# Nanobody design against a sulfite reductase gamma subunit-like protein

The target was the dissimilatory siroheme-sulfite reductase gamma subunit-like protein from Desulfovibrionaceae.

Target sequence: MSISSSQIRGKIIDLYPEITKYNLDIVTEFSEEKNSWVVTLVKDGETLFTHIDKDDAKKCIEGERCVHFGNQLMGFIDAYCTGSSACHT

Starting nanobody, numbered sequentially along the chain: QVQLQESGGGLVQAGGSLRLSCTASGRTDNVYLMGWFRQAPGKDREFVAAITRGGGSLDNAGSVKGRFTISRDNAKNTVYLQMNSLKPEDTAVYYCAAYDSGGGDGPRPHKYWGQGTQVTVSS

Folding the sequences together gives this model.
Amino acid sequence: MSISSSQIRGKIIDLYPEITKYNLDIVTEFSEEKNSWVVTLVKDGETLFTHIDKDDAKKCIEGERCVHFGNQLMGFIDAYCTGSSACHT
Amino acid sequence: QVQLQESGGGLVQAGGSLRLSCTASGRTDNVYLMGWFRQAPGKDREFVAAITRGGGSLDNAGSVKGRFTISRDNAKNTVYLQMNSLKPEDTAVYYCAAYDSGGGDGPRPHKYWGQGTQVTVSS
């Protein structure tokens, strides 16, 4: 069973309403080099790169959270959205 | 370690089009994201658009509203910004940026900047 870019992107947006709330741009792409999903978030030029390996991607699609990604997202928001003025709703 | 060279700026009448190019050279192995910023006189530098190595594009929808398209030629390490329906308020120095992830995850990748190219839109 393969996971598509749109499946994992859609699930991440569903699980983490902060992405829509702060109007973050998000791209998900599978990297053969890293054998994982690369997630790129951008807001006003500030950028987060993070990765979700295949096992974690399956858990993310089937479960209630994407643990590694969720932690990275909250750190990004704390740095750029609540601690600075880069993010505006 | 990464050098960026912009080209394609100039003077154009309102409603016209320009295509900017930016070529990366040097140690580009970890440059996953490239993009464009602009700075008008007396204003802060503004994010315009970015594109991943895989072709996923991101833009500042409020300021460019579907008028600008970013694209990428990985074989040439070159990104393009197609600017259509240009307005006088698009007048700015446009800077290419490349984001170096250092081969890992994380916020705050290092950004490399080009020298900038002037775009002037006359009414």
């Amino acid at each position: 069973m393969s996971i598509s870019s749109s499946q994992i992107r859609g699930k991440i947006i569903d699980l983490y309403p902060e992405i829509t709330k702060y109007n973050l741009d998000i791209v998900t792409e599978f990297s053969e080099e890293k054998n994982s999903w690369v997630v790129t978030l951008v807001k006003d030029g500030e950028t987060l790169f993070t990765h979700i390996d295949k096992d974690d991607a399956k858990k993310c699609i089937e479960g209630e959270r994407c643990v590694h990604f969720g932690n990275q997202l909250m750190g990004f928001i704390d740095a750029y959205c609540t601690g600075s003025s880069a993010c505006h709703t | 370690q990464v050098q960026l060279q912009e080209s394609g700026g100039g003077l154009v009448q309102a409603g016209g089009s320009l295509r900017l190019s930016c070529t990366a050279s040097g140690r580009t192995d970890n440059v996953y994201l490239m993009g464009w910023f602009r700075q008008a006189p007396g204003k802060d530098r503004e994010f315009v658009a970015a594109i991943t190595r895989g072709g996923g594009s991101l833009d500042n929808a409020g300021s460019v509203k579907g008028r600008f398209t970013i694209s990428r030629d990985n074989a040439k390490n070159t990104v393009y910004l197609q600017m259509n329906s240009l307005k006088p308020e698009d007048t700015a120095v446009y800077y290419c940026a490349a984001y170096d992830s250092g081969g890992g995850d994380g916020p705050r990748p290092h950004k490399y900047w080009g020298q900038g190219t002037q775009v002037t839109v006359s009414s």

All structures and effects on binding described here were computed, and none has been tested by experiment.

## CDR3 and the target's strand and helices

The first mutant changed the nanobody's Leu33 to Phe and Asp105 to Tyr, and was predicted to weaken binding greatly. In the starting design, Leu33 in CDR1 packed against the target's Thr47 and Phe49, while Asp105 in CDR3 hydrogen-bonded to the target's Thr50, His51 and His68. The mutant could not be placed reliably on the target. A bulky phenol is a poor stand-in for a compact carboxylate among polar partners, although either change could have been responsible. The starting design remained the incumbent, the best design so far.

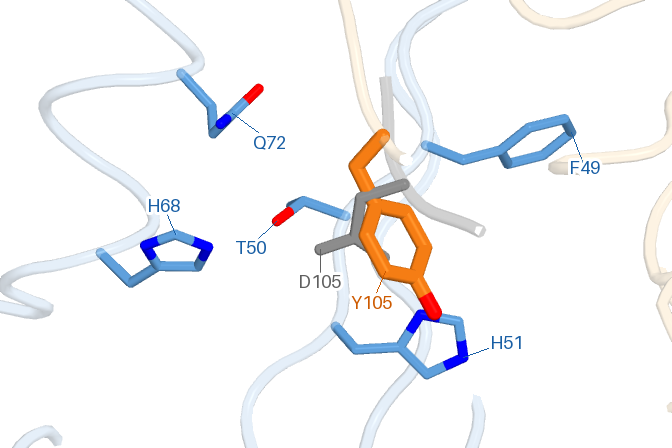
Asp105 to Tyr near the target's Thr50, His51 and His68, with the old side chain in gray, the new one in orange and target residues in blue. Dashes in these pictures mark polar contacts in a single prediction; the text follows the consensus of the predictions, so the two can differ.

Changing Pro107 to Phe in CDR3 was predicted to strengthen binding. Proline had touched only the target's Leu48. Phenylalanine kept that contact and reached Gly75, Phe76 and Ala79 on a target helix. The ring probably helped by covering a nonpolar patch beyond proline's reach, where the small glycine and alanine left it room. This mutant became the incumbent.

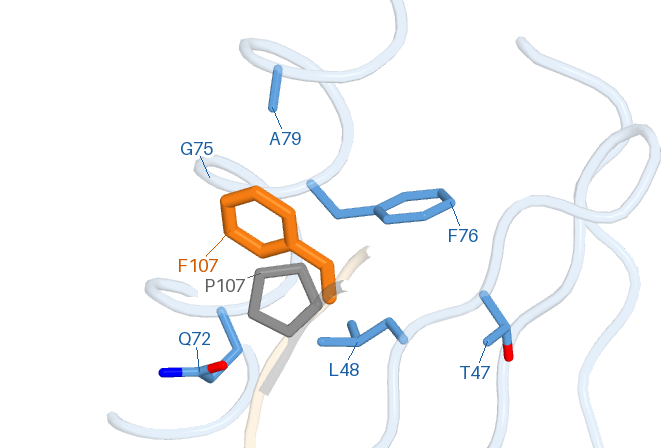
Pro107 to Phe, with the target's Leu48, Gly75, Phe76 and Ala79.

## The CDRs across the target's sheet

A mutant combining Gly56 to Ala with Tyr99 to Phe was predicted to be harmful. Gly56 in CDR2 had made a backbone hydrogen bond to the target's Glu29. Tyr99 in CDR3 had packed on the target's Thr47 and Phe49 and hydrogen-bonded to the backbone of its Gly45. No dependable pose emerged. Phenylalanine lacks the donor for the Gly45 bond, and alanine restricts a backbone more than glycine does, so either might explain the loss. The incumbent was kept.

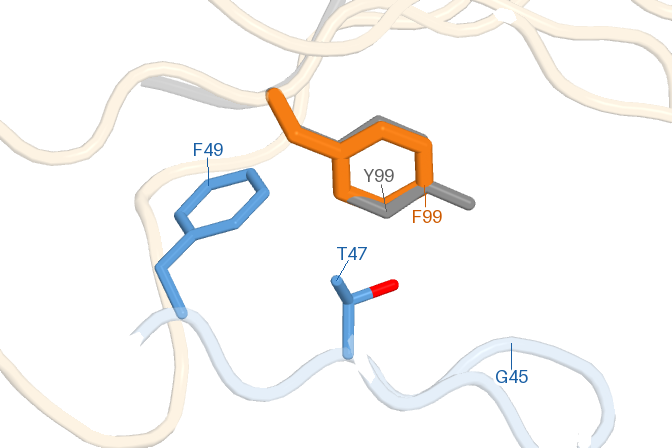
Tyr99 to Phe beside the target's Gly45, Thr47 and Phe49.

Tyr32 to Leu together with Leu33 to Tyr was predicted to weaken binding severely. Tyr32 had hydrogen-bonded to the target's Glu29 and packed on its Val38 and Phe49, while Leu33 lay against the target's Thr40, Thr47 and Phe49. The model gave no trustworthy arrangement for the mutant. The swap removed a hydroxyl from one CDR1 position and added bulk at the next, and the effects could not be separated. Neither change was retained.

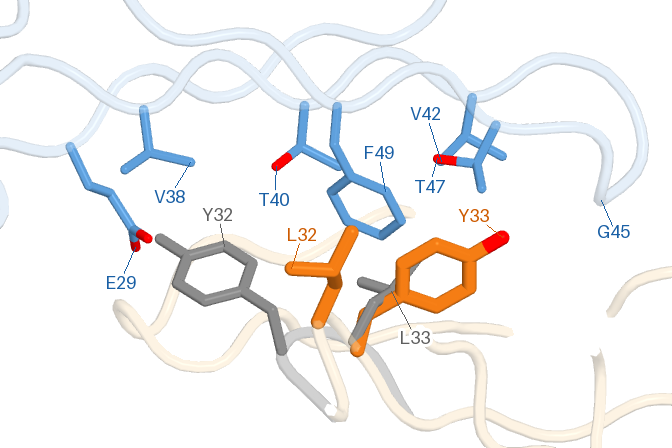
Tyr32 to Leu and Leu33 to Tyr, overlaid on the incumbent's pose near the target's Glu29, Val38, Thr40, Thr47 and Phe49.

The next mutant carried Gly56 to Leu and Pro109 to Arg, a pair predicted to be very harmful. Gly56 had supplied its backbone bond to the target's Glu29, and Pro109 in CDR3 had rested on the target's Thr47 and Phe49. The mutant's position was uncertain. Both glycine and proline can set the shape of a loop, so replacing either may have distorted the binding surface. The mutant was discarded.

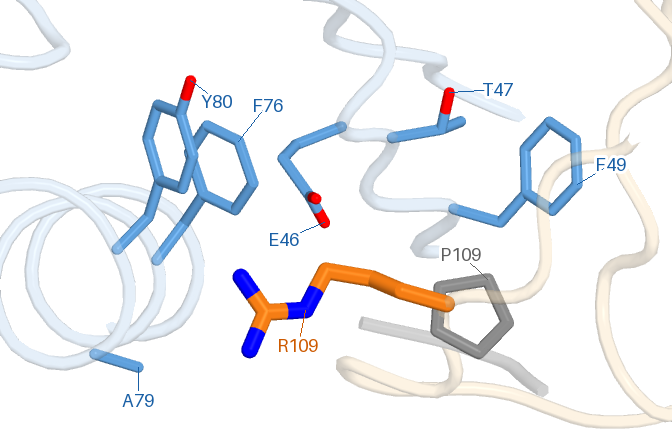
Pro109 to Arg near the target's Glu46, Thr47 and Phe49.

With Leu33 to Tyr and Thr52 to Ser, binding was predicted to weaken sharply. Leu33 had packed on the target's Thr40, Thr47 and Phe49, and Thr52 in CDR2 had touched the target's Thr40 and hydrogen-bonded to its Glu29. The model did not settle on a pose. Serine keeps the hydroxyl but loses a methyl group for packing, while tyrosine may have crowded position 33, though neither was tested alone. The incumbent stayed.

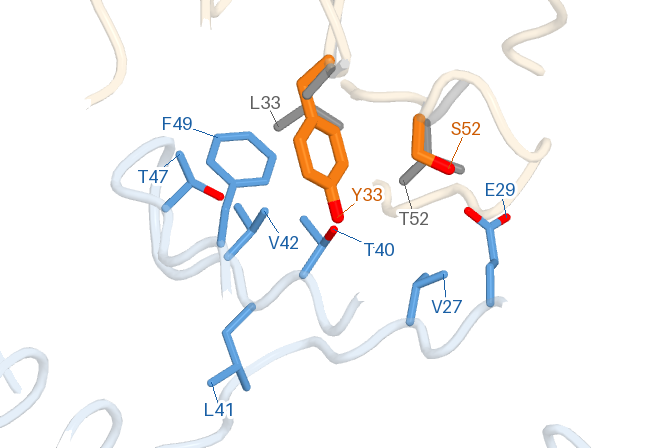
Leu33 to Tyr and Thr52 to Ser, superimposed on the incumbent's pose with the target's Glu29, Thr40, Thr47 and Phe49.

Tyr99 to Val, on its own, was predicted to weaken binding greatly. No reliable pose replaced the one in which tyrosine bonded to the target's Gly45 and covered its Thr47 and Phe49. Valine is short and has no side-chain donor, so it could probably do neither job. The change was dropped.

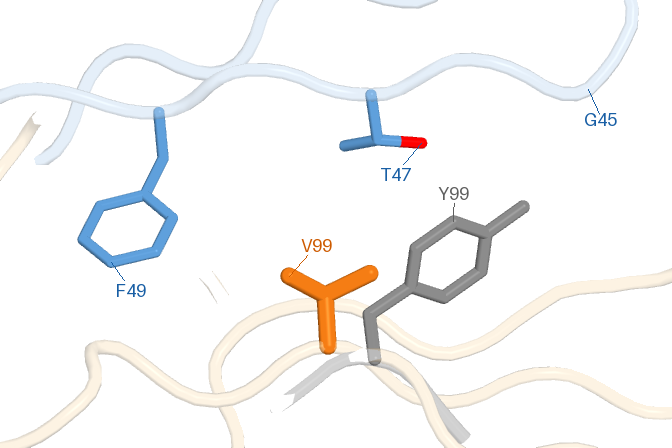
Tyr99 to Val, shown with the target's Gly45, Thr47 and Phe49.

The pairing of Leu58 to Ile with Tyr99 to Trp was predicted to be helpful. In CDR2, Ile58 kept leucine's packing on the target's Asp25, Val27 and Val42 but no longer touched its Ile26. Trp99 preserved tyrosine's contacts, and added packing on the target's Gly45 and a hydrogen bond to its Thr47. Elsewhere, Thr52 moved from the target's Thr40 to its Val27, and Leu33 lost touch with the target's Thr47. An indole offers both a broad ring and a donor, which plausibly suited this site, but the gain could be credited only to the pair. Both changes entered the incumbent.

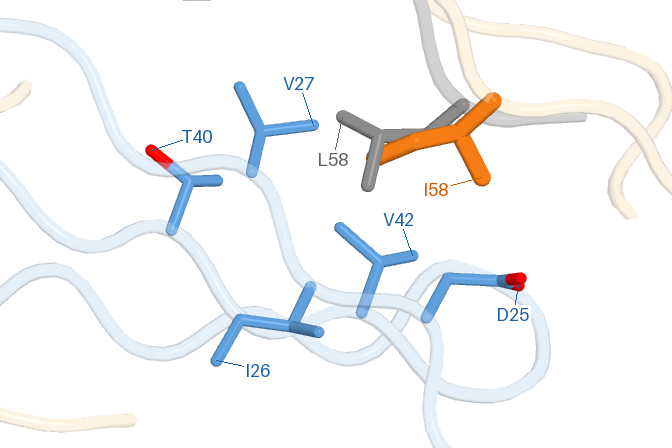
Leu58 to Ile among the target's Asp25, Ile26, Val27 and Val42.

Changing Thr52 to Lys was predicted to be highly harmful. Threonine had packed on the target's Val27 and Glu29 and hydrogen-bonded to the latter, whereas the mutant had no credible pose. A lysine might be expected to pair with glutamate, but its long chain probably did not fit a space that suited a short hydroxyl side chain. Thr52 was kept.

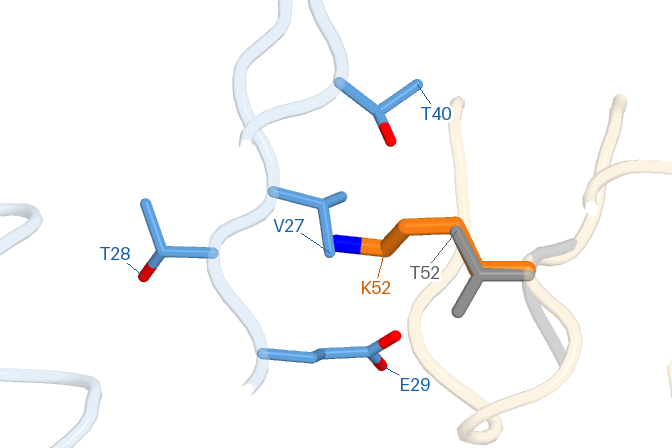
Thr52 to Lys, laid onto the incumbent's pose beside the target's Val27, Glu29 and Thr40.

A mutant with Thr52 to Ser and Asp105 to Pro was predicted to weaken binding substantially. Ser52 still hydrogen-bonded to the target's Glu29 but lost threonine's packing on that residue and on the target's Val27. Pro105 lay against the target's Thr50 and His51, yet made none of aspartate's hydrogen bonds to them or to the target's His68. Losing that polar network was a likely cause, although the serine may have contributed. Neither change was carried forward.

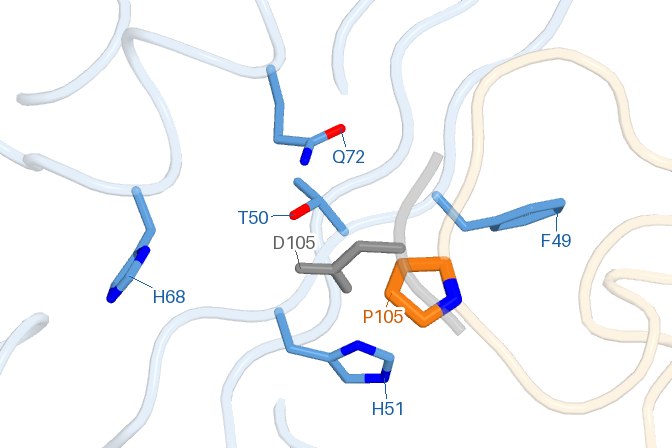
Asp105 to Pro next to the target's Thr50, His51 and His68.

For Trp99 to Asn, the prediction was much weaker binding. Asparagine touched only the target's Phe49, giving up the packing and hydrogen bonds at its Gly45 and Thr47. Arg108 gained a contact with the target's Phe49, but Thr52, Arg108 and Pro109 lost their packing on the target's Val27, Tyr80 and Thr47, respectively. Taken with the valine result, this suggested that position 99 needed the reach of a large ring, and that a donor alone was not enough. Trp99 stayed.

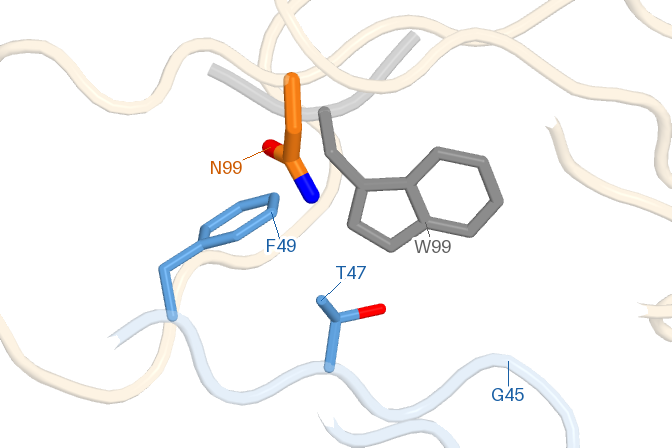
Trp99 to Asn, with the target's Gly45, Thr47 and Phe49.

Leu33 to Arg was predicted to do great harm to binding. By this stage leucine packed only on the target's Phe49, yet the mutant could not be positioned with confidence. A long, charged side chain may have been hard to accommodate against this uncharged part of the sheet. The incumbent was unchanged.

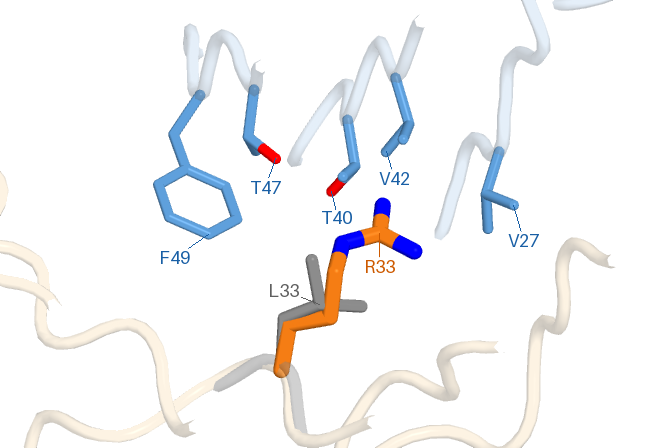
Leu33 to Arg, overlaid on the incumbent's pose near the target's Thr40, Val42, Thr47 and Phe49.

## CDR2 beside the contact surface

Changing Arg53 to Trp was predicted to strengthen binding. Neither residue made a consistent contact with the target, but the surrounding interface shifted. Tyr32 gained packing on the target's Thr40 and a hydrogen bond to its Thr47, and Thr52 regained the target's Thr40. Leu33 and Trp99 both lost contact with the target's Phe49, and Trp99 lost its bond to the target's Thr47. The effect may have come through loop positioning, as no direct contact explained it. This mutant became the incumbent.

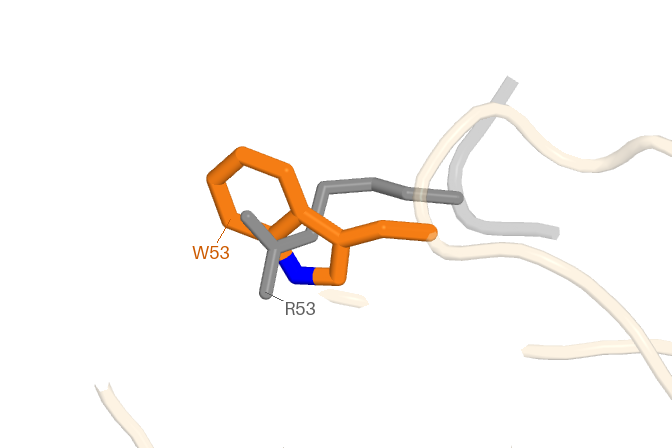
Arg53 to Trp, with no target residue close enough to be drawn.

## CDR3 and CDR1 around the sheet's edge

Gly106 to Asp in CDR3 was predicted to weaken binding markedly. Glycine had formed a main-chain hydrogen bond with the backbone of the target's Phe49, which aspartate only grazed. The nanobody's Lys111 also lost its bond to the backbone of the target's Gly45. The close approach to the strand probably depended on glycine's small size or flexibility. Gly106 was retained.

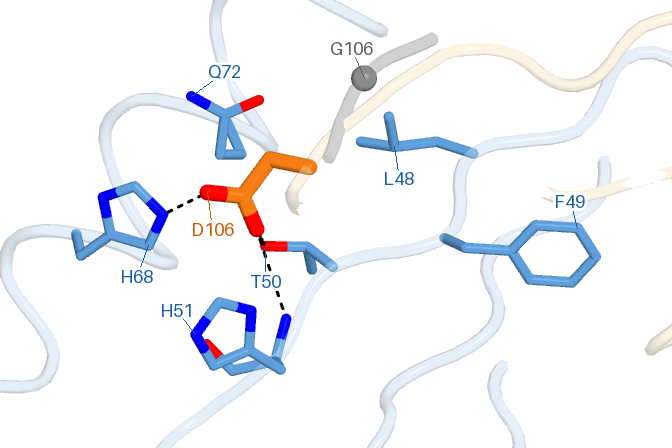
Gly106 to Asp alongside the target's Leu48, Phe49 and Thr50.

The combination of Val31 to Ile and Arg108 to Glu was predicted to be harmless, though it brought no gain. Position 31 in CDR1 had no stable target contact with either residue. Arg108 had only brushed the target's Ala79 and Tyr80, and glutamate brushed Tyr80 alone. Both positions seemed too peripheral for these changes to matter, and the incumbent stayed.

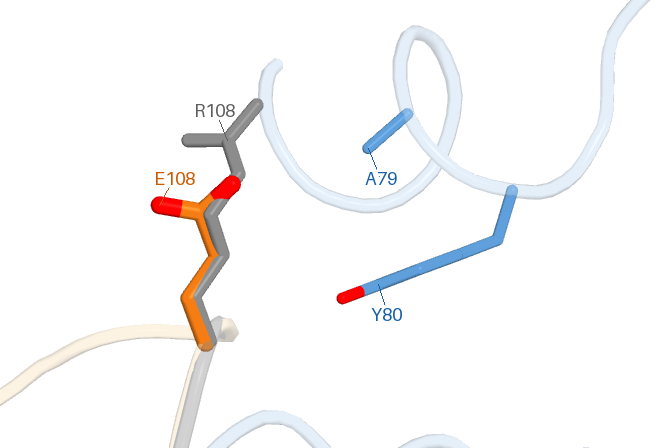
Arg108 to Glu near the target's Ala79 and Tyr80.

Arg108 to Glu alone was predicted to leave binding about the same. Again, faint contact with the target's Ala79 and Tyr80 gave way to faint contact with Tyr80. Tolerance of a charge reversal suggested that the arginine contributed little in this design. The change was not adopted.

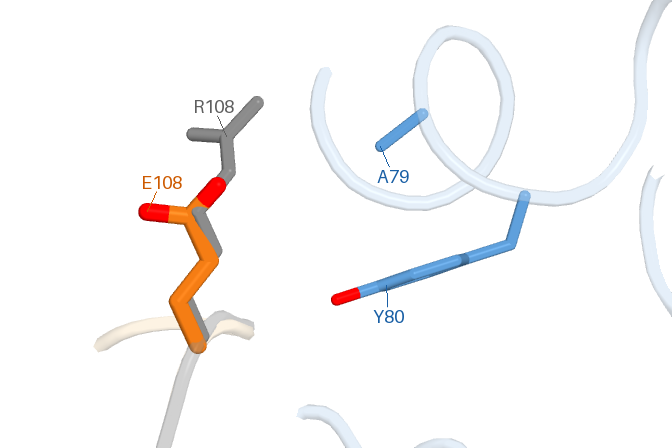
Arg108 to Glu as a single change, with the target's Ala79 and Tyr80.

Leu33 to Arg, now in the design carrying Trp53, was predicted to weaken binding greatly. Leucine made only marginal contact with the target's Thr40, Val42 and Thr47, but the arginine mutant had no reliable pose. Those contacts did not account for so large a loss, which may instead have reflected a lack of room for a long, charged side chain. The incumbent was kept.

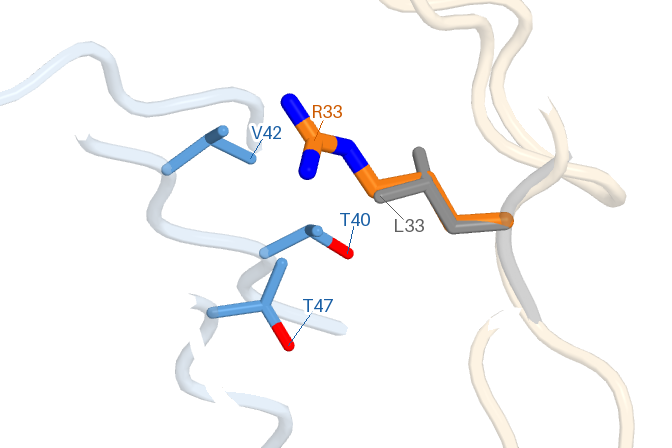
Leu33 to Arg, superimposed on the incumbent's pose with the target's Thr40, Val42 and Thr47.

## The interface as a whole

The best design carried Arg53 to Trp, Leu58 to Ile, Tyr99 to Trp and Pro107 to Phe. It was predicted to bind far more strongly than the starting nanobody, with moderate confidence in the modeled interface.

Final sequence: QVQLQESGGGLVQAGGSLRLSCTASGRTDNVYLMGWFRQAPGKDREFVAAITWGGGSIDNAGSVKGRFTISRDNAKNTVYLQMNSLKPEDTAVYYCAAWDSGGGDGFRPHKYWGQGTQVTVSS

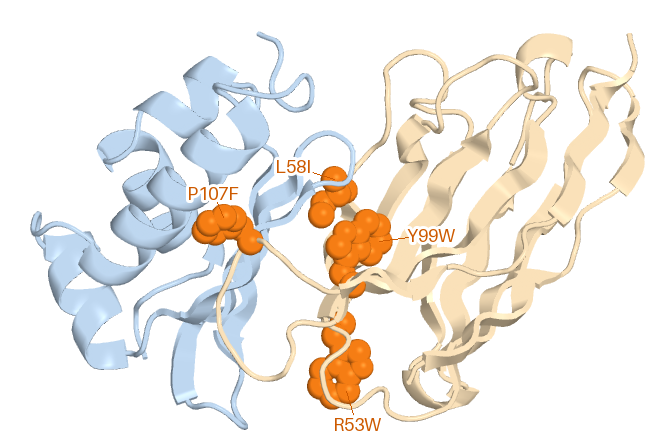
The final complex, with the target in pale blue, the nanobody in pale orange and side chains that differ from the start as orange spheres.

The predictions favored a binder whose CDR3 gripped the target from Gly45 to His51 and reached the adjacent helix. Position 107 did better with an aromatic ring, which in the final model covered the target's Leu48, Gly75, Phe76, Ala79 and Tyr80. Position 99 favored a large ring with a donor for the backbone of the target's Gly45. Glycine at 106 allowed backbone pairing with the target's Phe49, and aspartate at 105 suited the target's Thr50, His51 and His68, although it was never replaced alone.

Across the sheet, the favored design placed Thr52 and the Gly56 backbone at the target's Glu29, an aliphatic residue at 58 over its Val27 and Val42, and Tyr32 on its Thr40, Thr47 and Phe49. Tryptophan was preferred to arginine at 53, apparently indirectly. The framework's Phe37 and Phe47 packed on the target's loop at Gly45, and Lys111 formed a salt bridge with the target's Glu46, but these were never varied.

Positions 31 and 108 tolerated the changes tried. The predictions argued against long, positively charged side chains at 33 or 52, small residues at 99 and aspartate at 106. Aromatics at 33 and replacements of Tyr32, Gly56, Asp105 or Pro109 also called for caution, though their predicted harm was seen only alongside other changes.